User: The target is deoxyuridine 5'-triphosphate nucleotidohydrolase from Nematocida.

Target sequence: MTKERKEFKVKLLNDNAACPRIATSASAGYDLYAMKDGVIEPGTRQKIDLGCSIEIPEGYYGQICSRSSLSFKYGIMSMAGVIDSDYRGELAVLLYNSGNEPFKYLKGDRIAQMVIIKIFTEQPILVTEVSTTDRSSGGFGSTGN

Starting minibinder: GPVVDQAKRAIRRIMRSGLSNAEKLDAIDNVIDELVDENRDDIPVKRQLNALRDAAKRWFAAQ

Model: All structures and changes in binding described here come from computation, and none has been measured.

User: What does R47M do in the binder's third helix?

Model: It is expected to reduce affinity. R47 forms a salt bridge with target D37 and rests against target L106. Methionine cannot keep that charge pair, which may be why the design has no reliably modelled pose. The starting sequence remains the baseline.

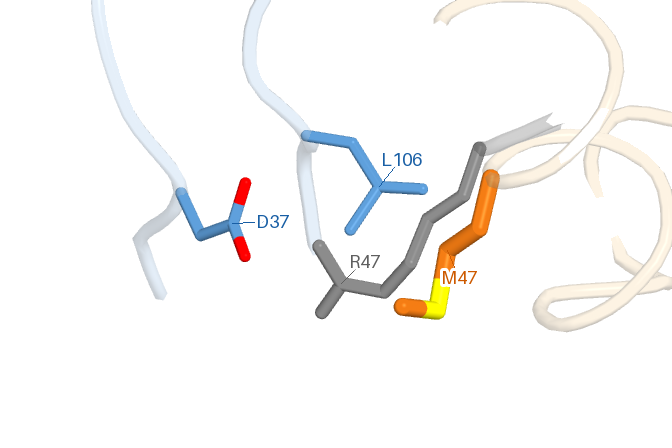
R47M beside target D37 and L106, with the old side chain gray, the new one orange and target residues blue. Here and below, any dashes link polar atoms that lie close in one sampled model; the text counts only contacts that most of the models share.

User: And R40M, in the loop before that helix?

Model: Computed binding goes up. Methionine gives up a salt bridge to target D109 but still touches it, along with L70, Y74 and F103, and binder D41 gains contact with target Y74. Arginine sits near the target's positive R67, so a neutral side chain probably relieves repulsion while suiting this hydrophobic patch. R40M enters the baseline.

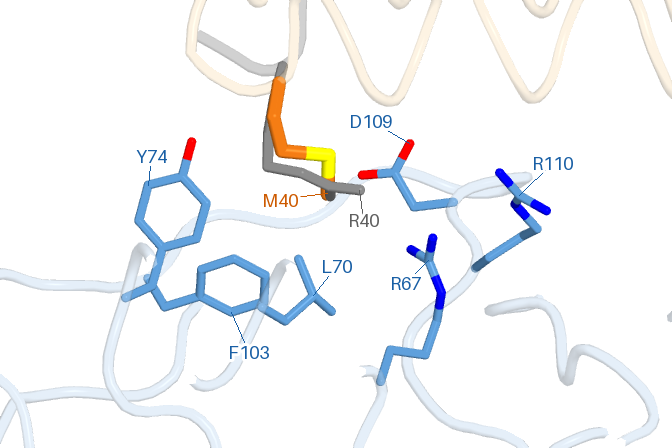
R40M among target R67, L70, Y74, F103 and D109.

User: How does D37Q in the binder's second helix fare?

Model: It brings a large predicted loss. Binder D37 pairs with both R67 and R110 of the target, and with glutamine the binder cannot be placed with confidence. Those arginines appear to need a negative partner, so the aspartate stays.

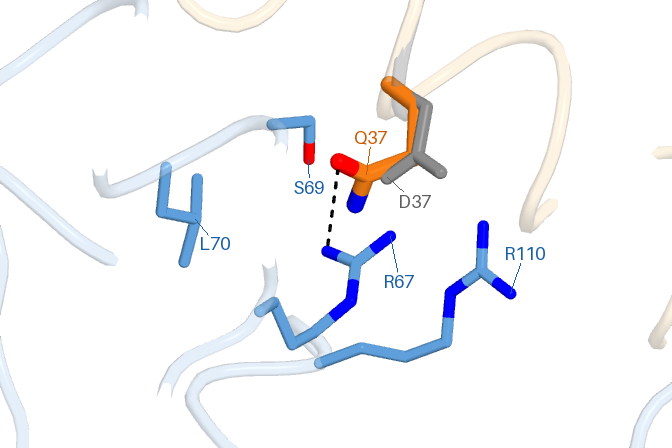
Binder D37Q near target R67 and R110.

User: What about R53S in the third helix?

Model: This design is a far poorer predicted binder. R53 donates a hydrogen bond to the backbone of target G108, which serine is probably too short to reach. No dependable pose emerges, and the substitution is dropped.

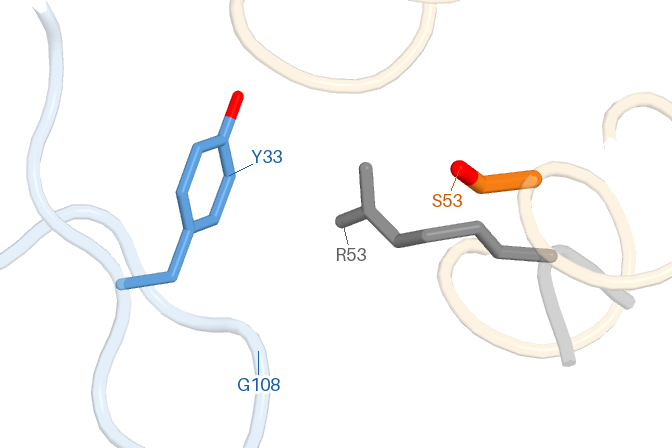
R53S with target Y33 and G108.

User: What happens with D29Q in the second helix?

Model: It is expected to enhance affinity, and it joins the baseline. Glutamine lies against target R21 as aspartate does, but without the salt bridge. The contacts alone do not explain the gain.

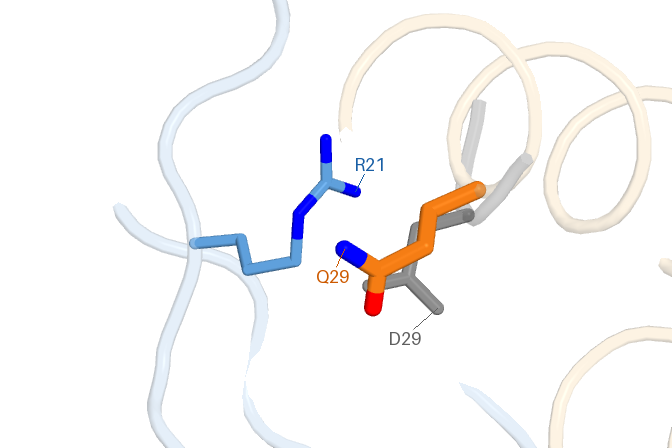
D29Q next to target R21.

User: And W59Y in the third helix?

Model: Computed binding is about the same. Neither ring makes lasting contact with the target, and the baseline keeps W59.

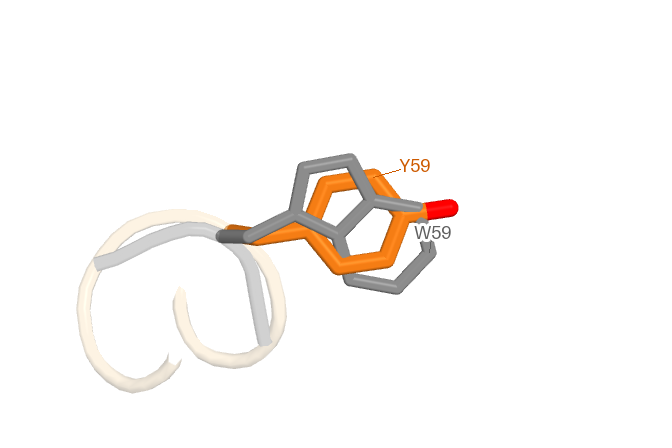
W59Y, with no target residue near enough to draw.

User: What does D26A do in the second helix?

Model: Predicted affinity hardly moves. Alanine loses the salt bridge to target R21 but retains the backbone hydrogen bond to it, suggesting that this charge pair adds little. D26 stays.

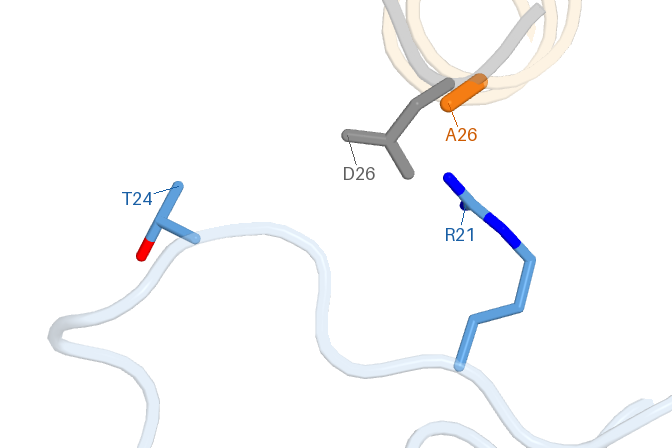
D26A near target R21 and T24.

User: How do Q48R and N50H do together in the third helix?

Model: They give a predicted gain, and both are carried forward. Histidine keeps asparagine's hydrogen bond to the backbone of target K107, adds another to D109, and fits against L106, G108 and D109. Binder position 48 has no persistent contact before or after. H50 is thus the likelier contributor, though neither substitution is tested alone.

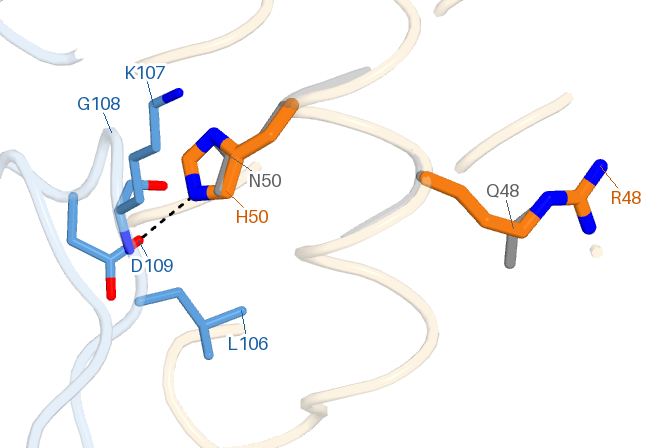
N50H and Q48R, with target L106, K107, G108 and D109.

User: What about R47N?

Model: Computed binding goes down, so R47 is retained. Asparagine loses the salt bridge to target D37 and only grazes L106. Taken with R47M, this suggests that the position needs positive charge as well as reach.

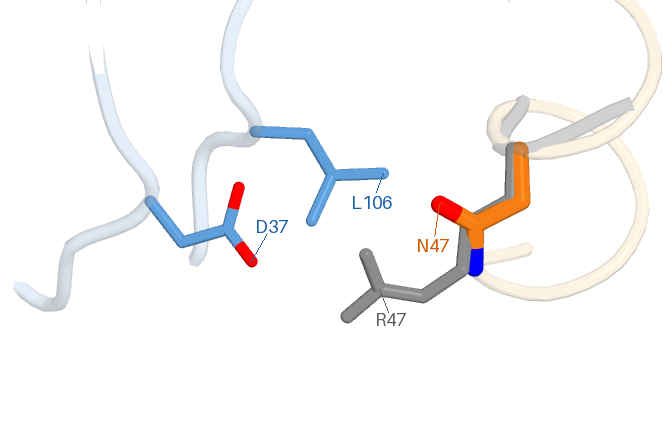
R47N beside target D37 and L106.

User: And V36N in the second helix?

Model: The design is a poorer predicted binder and is set aside. Valine only brushes target D109, whereas asparagine forms a hydrogen bond with it, so the contacts do not account for the loss. The new bond may not repay the cost of stripping water from an amide.

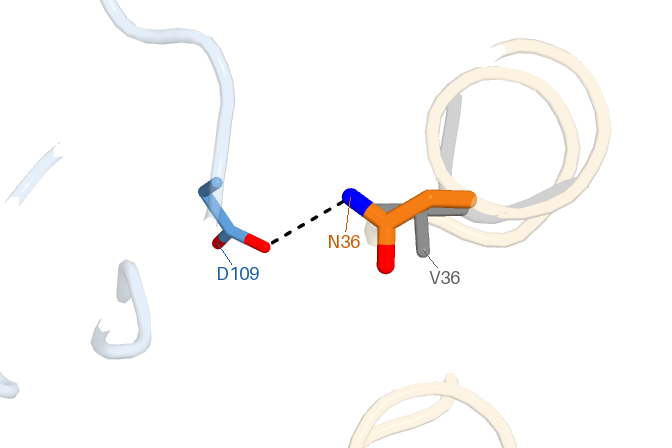
V36N next to target D109.

User: What comes of M40W with R53K?

Model: The pair is expected to enhance affinity and becomes part of the baseline. In the preceding baseline, M40 touches target L70 and Y74. Tryptophan covers these plus F103, Y105 and D109, and hydrogen bonds to the backbone of K104. K53 loses arginine's hydrogen bond to target G108, only skimming it and Y33, while binder E34 gains a salt bridge to target R110. The large ring plausibly fills the hydrophobic patch better, but its effect cannot be separated from that of R53K.

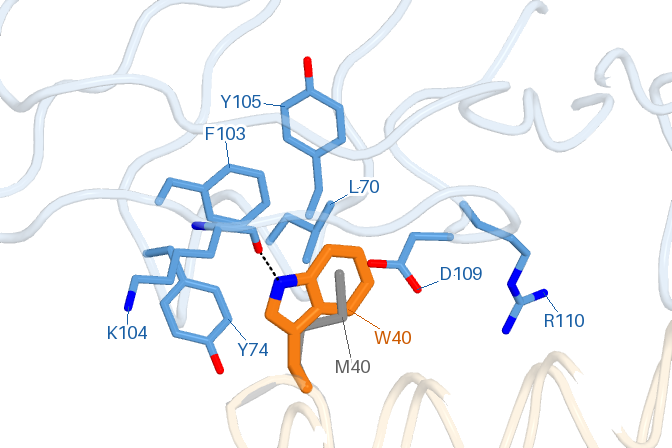
M40W among target L70, Y74, F103, K104, Y105 and D109.

User: How does D26E compare?

Model: There is no appreciable predicted change, and it is not adopted. Glutamate preserves both the backbone hydrogen bond and the salt bridge to target R21, although binder E34 loses its pairing with target R110.

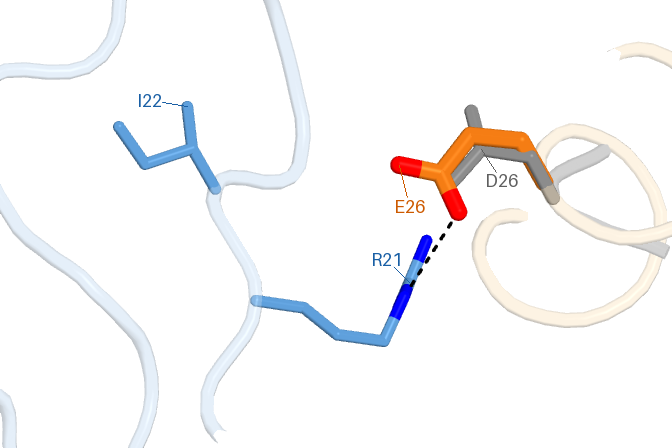
D26E near target R21 and I22.

User: And Q29E?

Model: Computed binding holds level, so Q29 stays. Glutamate still leans on target R21 and restores a salt bridge. Since glutamine matches glutamate and outperforms aspartate, length or helix preference may matter more here than charge.

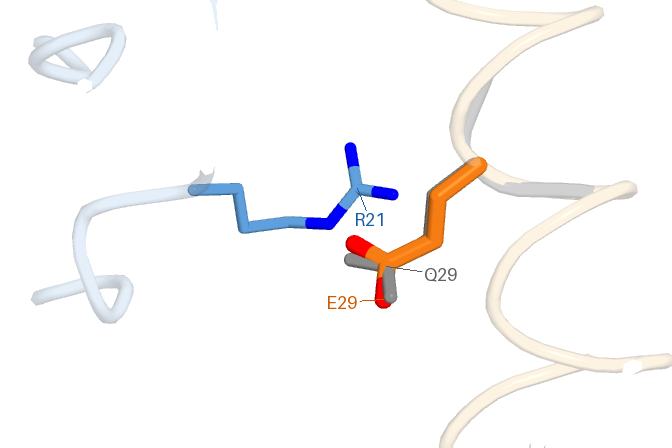
Q29E beside target R21.

User: What does D26S do?

Model: Expected affinity is essentially unchanged, as is the baseline. Serine replaces the salt bridge to target R21 with a hydrogen bond, and binder K53 gains one to the backbone of target G108. Every residue tried at binder position 26 keeps the backbone bond to R21, which may explain the tolerance.

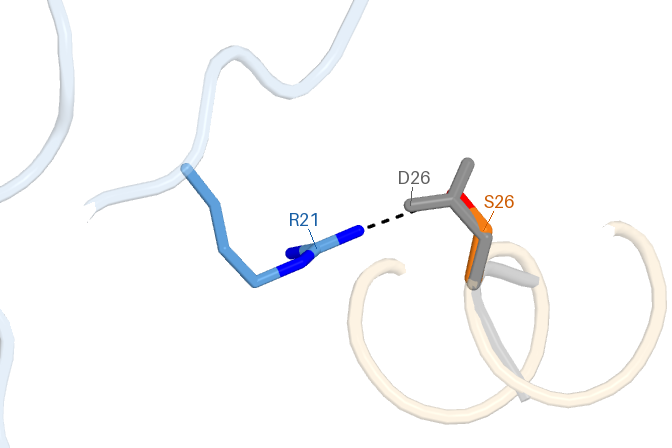
D26S with target R21.

User: What about Q6E in the first helix?

Model: It makes little difference to predicted binding and is not kept. Neither residue engages the target consistently.

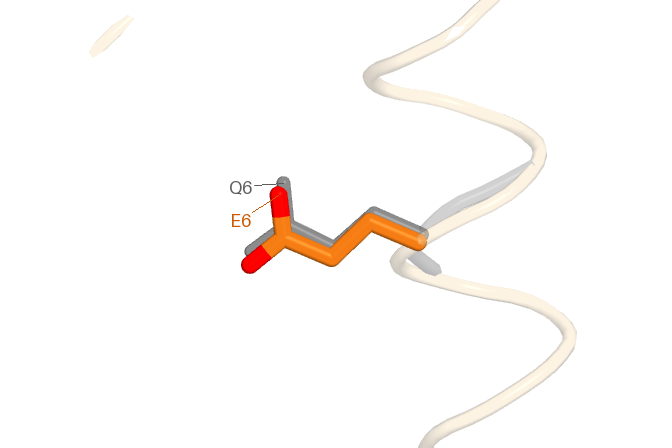
Q6E, with no target residue close enough to show.

User: And K46E in the third helix?

Model: Computed binding falls sharply. K46 lies against target L106 and D109 and forms a salt bridge with the latter. Glutamate would presumably repel D109, though the design yields no trustworthy pose to confirm this. The baseline keeps K46.

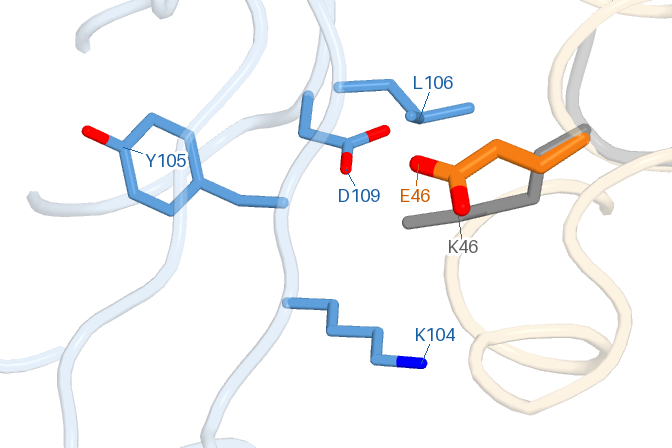
K46E laid onto the earlier design's pose, with target K104, Y105, L106 and D109.

User: How do E34R in the second helix and H50K fare together?

Model: They are expected to reduce affinity greatly, and neither is kept. R34 loses glutamate's salt bridge and scarcely reaches target R110, now a like charge. K50 still contacts target L106 and the K107 backbone, hydrogen bonds to the G108 backbone, and trades histidine's hydrogen bond to D109 for a salt bridge. Binder K46, however, no longer nestles against D109. The charge reversal, competition between the lysines, or both could be responsible.

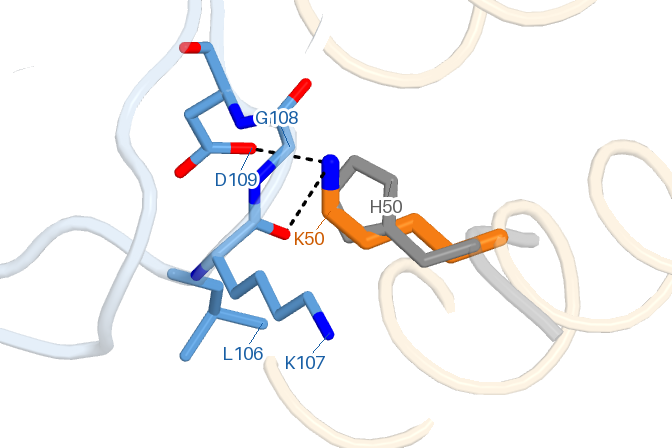
H50K with target L106, K107, G108 and D109.

User: Which design comes out best, and what does this target want from a binder?

Model: The best carries D29Q, M40W, Q48R, N50H and R53K. It is a far better predicted binder than the start, with a confidently modelled interface.

Its sequence: GPVVDQAKRAIRRIMRSGLSNAEKLDAIQNVIDELVDENWDDIPVKRRLHALKDAAKRWFAAQ

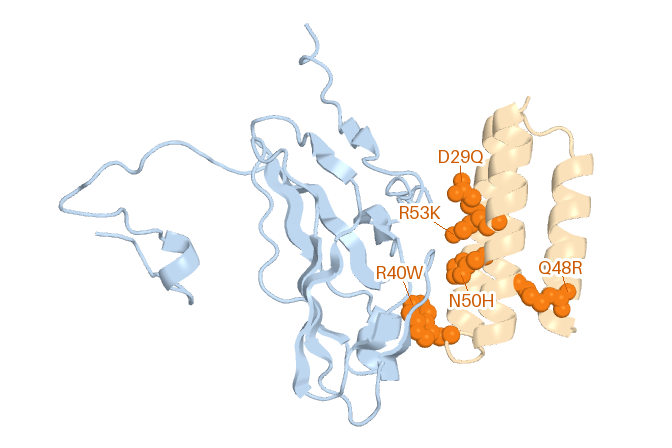
The whole final complex, with the target pale blue, the binder pale orange and side chains that differ from the start as orange spheres.

The predictions favor acidic residues on the second helix, facing the target's arginines. Binder D37 pairs with R67 and R110, and E34 with R110. Binder D33, never varied, engages target R21 and Y33. On the third helix they favor positive side chains, with K46 meeting target D109 and R47 meeting target D37.

Between the helices, they favor a large hydrophobic residue at binder position 40, against target L70, Y74 and F103. Methionine improves computed binding on its own, while tryptophan there and histidine at 50, along target L106 to D109, each have support only from paired substitutions. Binder position 29 suits glutamine or glutamate, and 53 appears to need a long, basic side chain. Positions 6, 26 and 59 tolerate the substitutions tried.

The predictions argue against neutralizing binder D37 or R47, reversing the charge of K46, shortening 53 to serine, putting asparagine at 36, or combining E34R with H50K. An added hydrogen bond or salt bridge does not by itself ensure a predicted gain.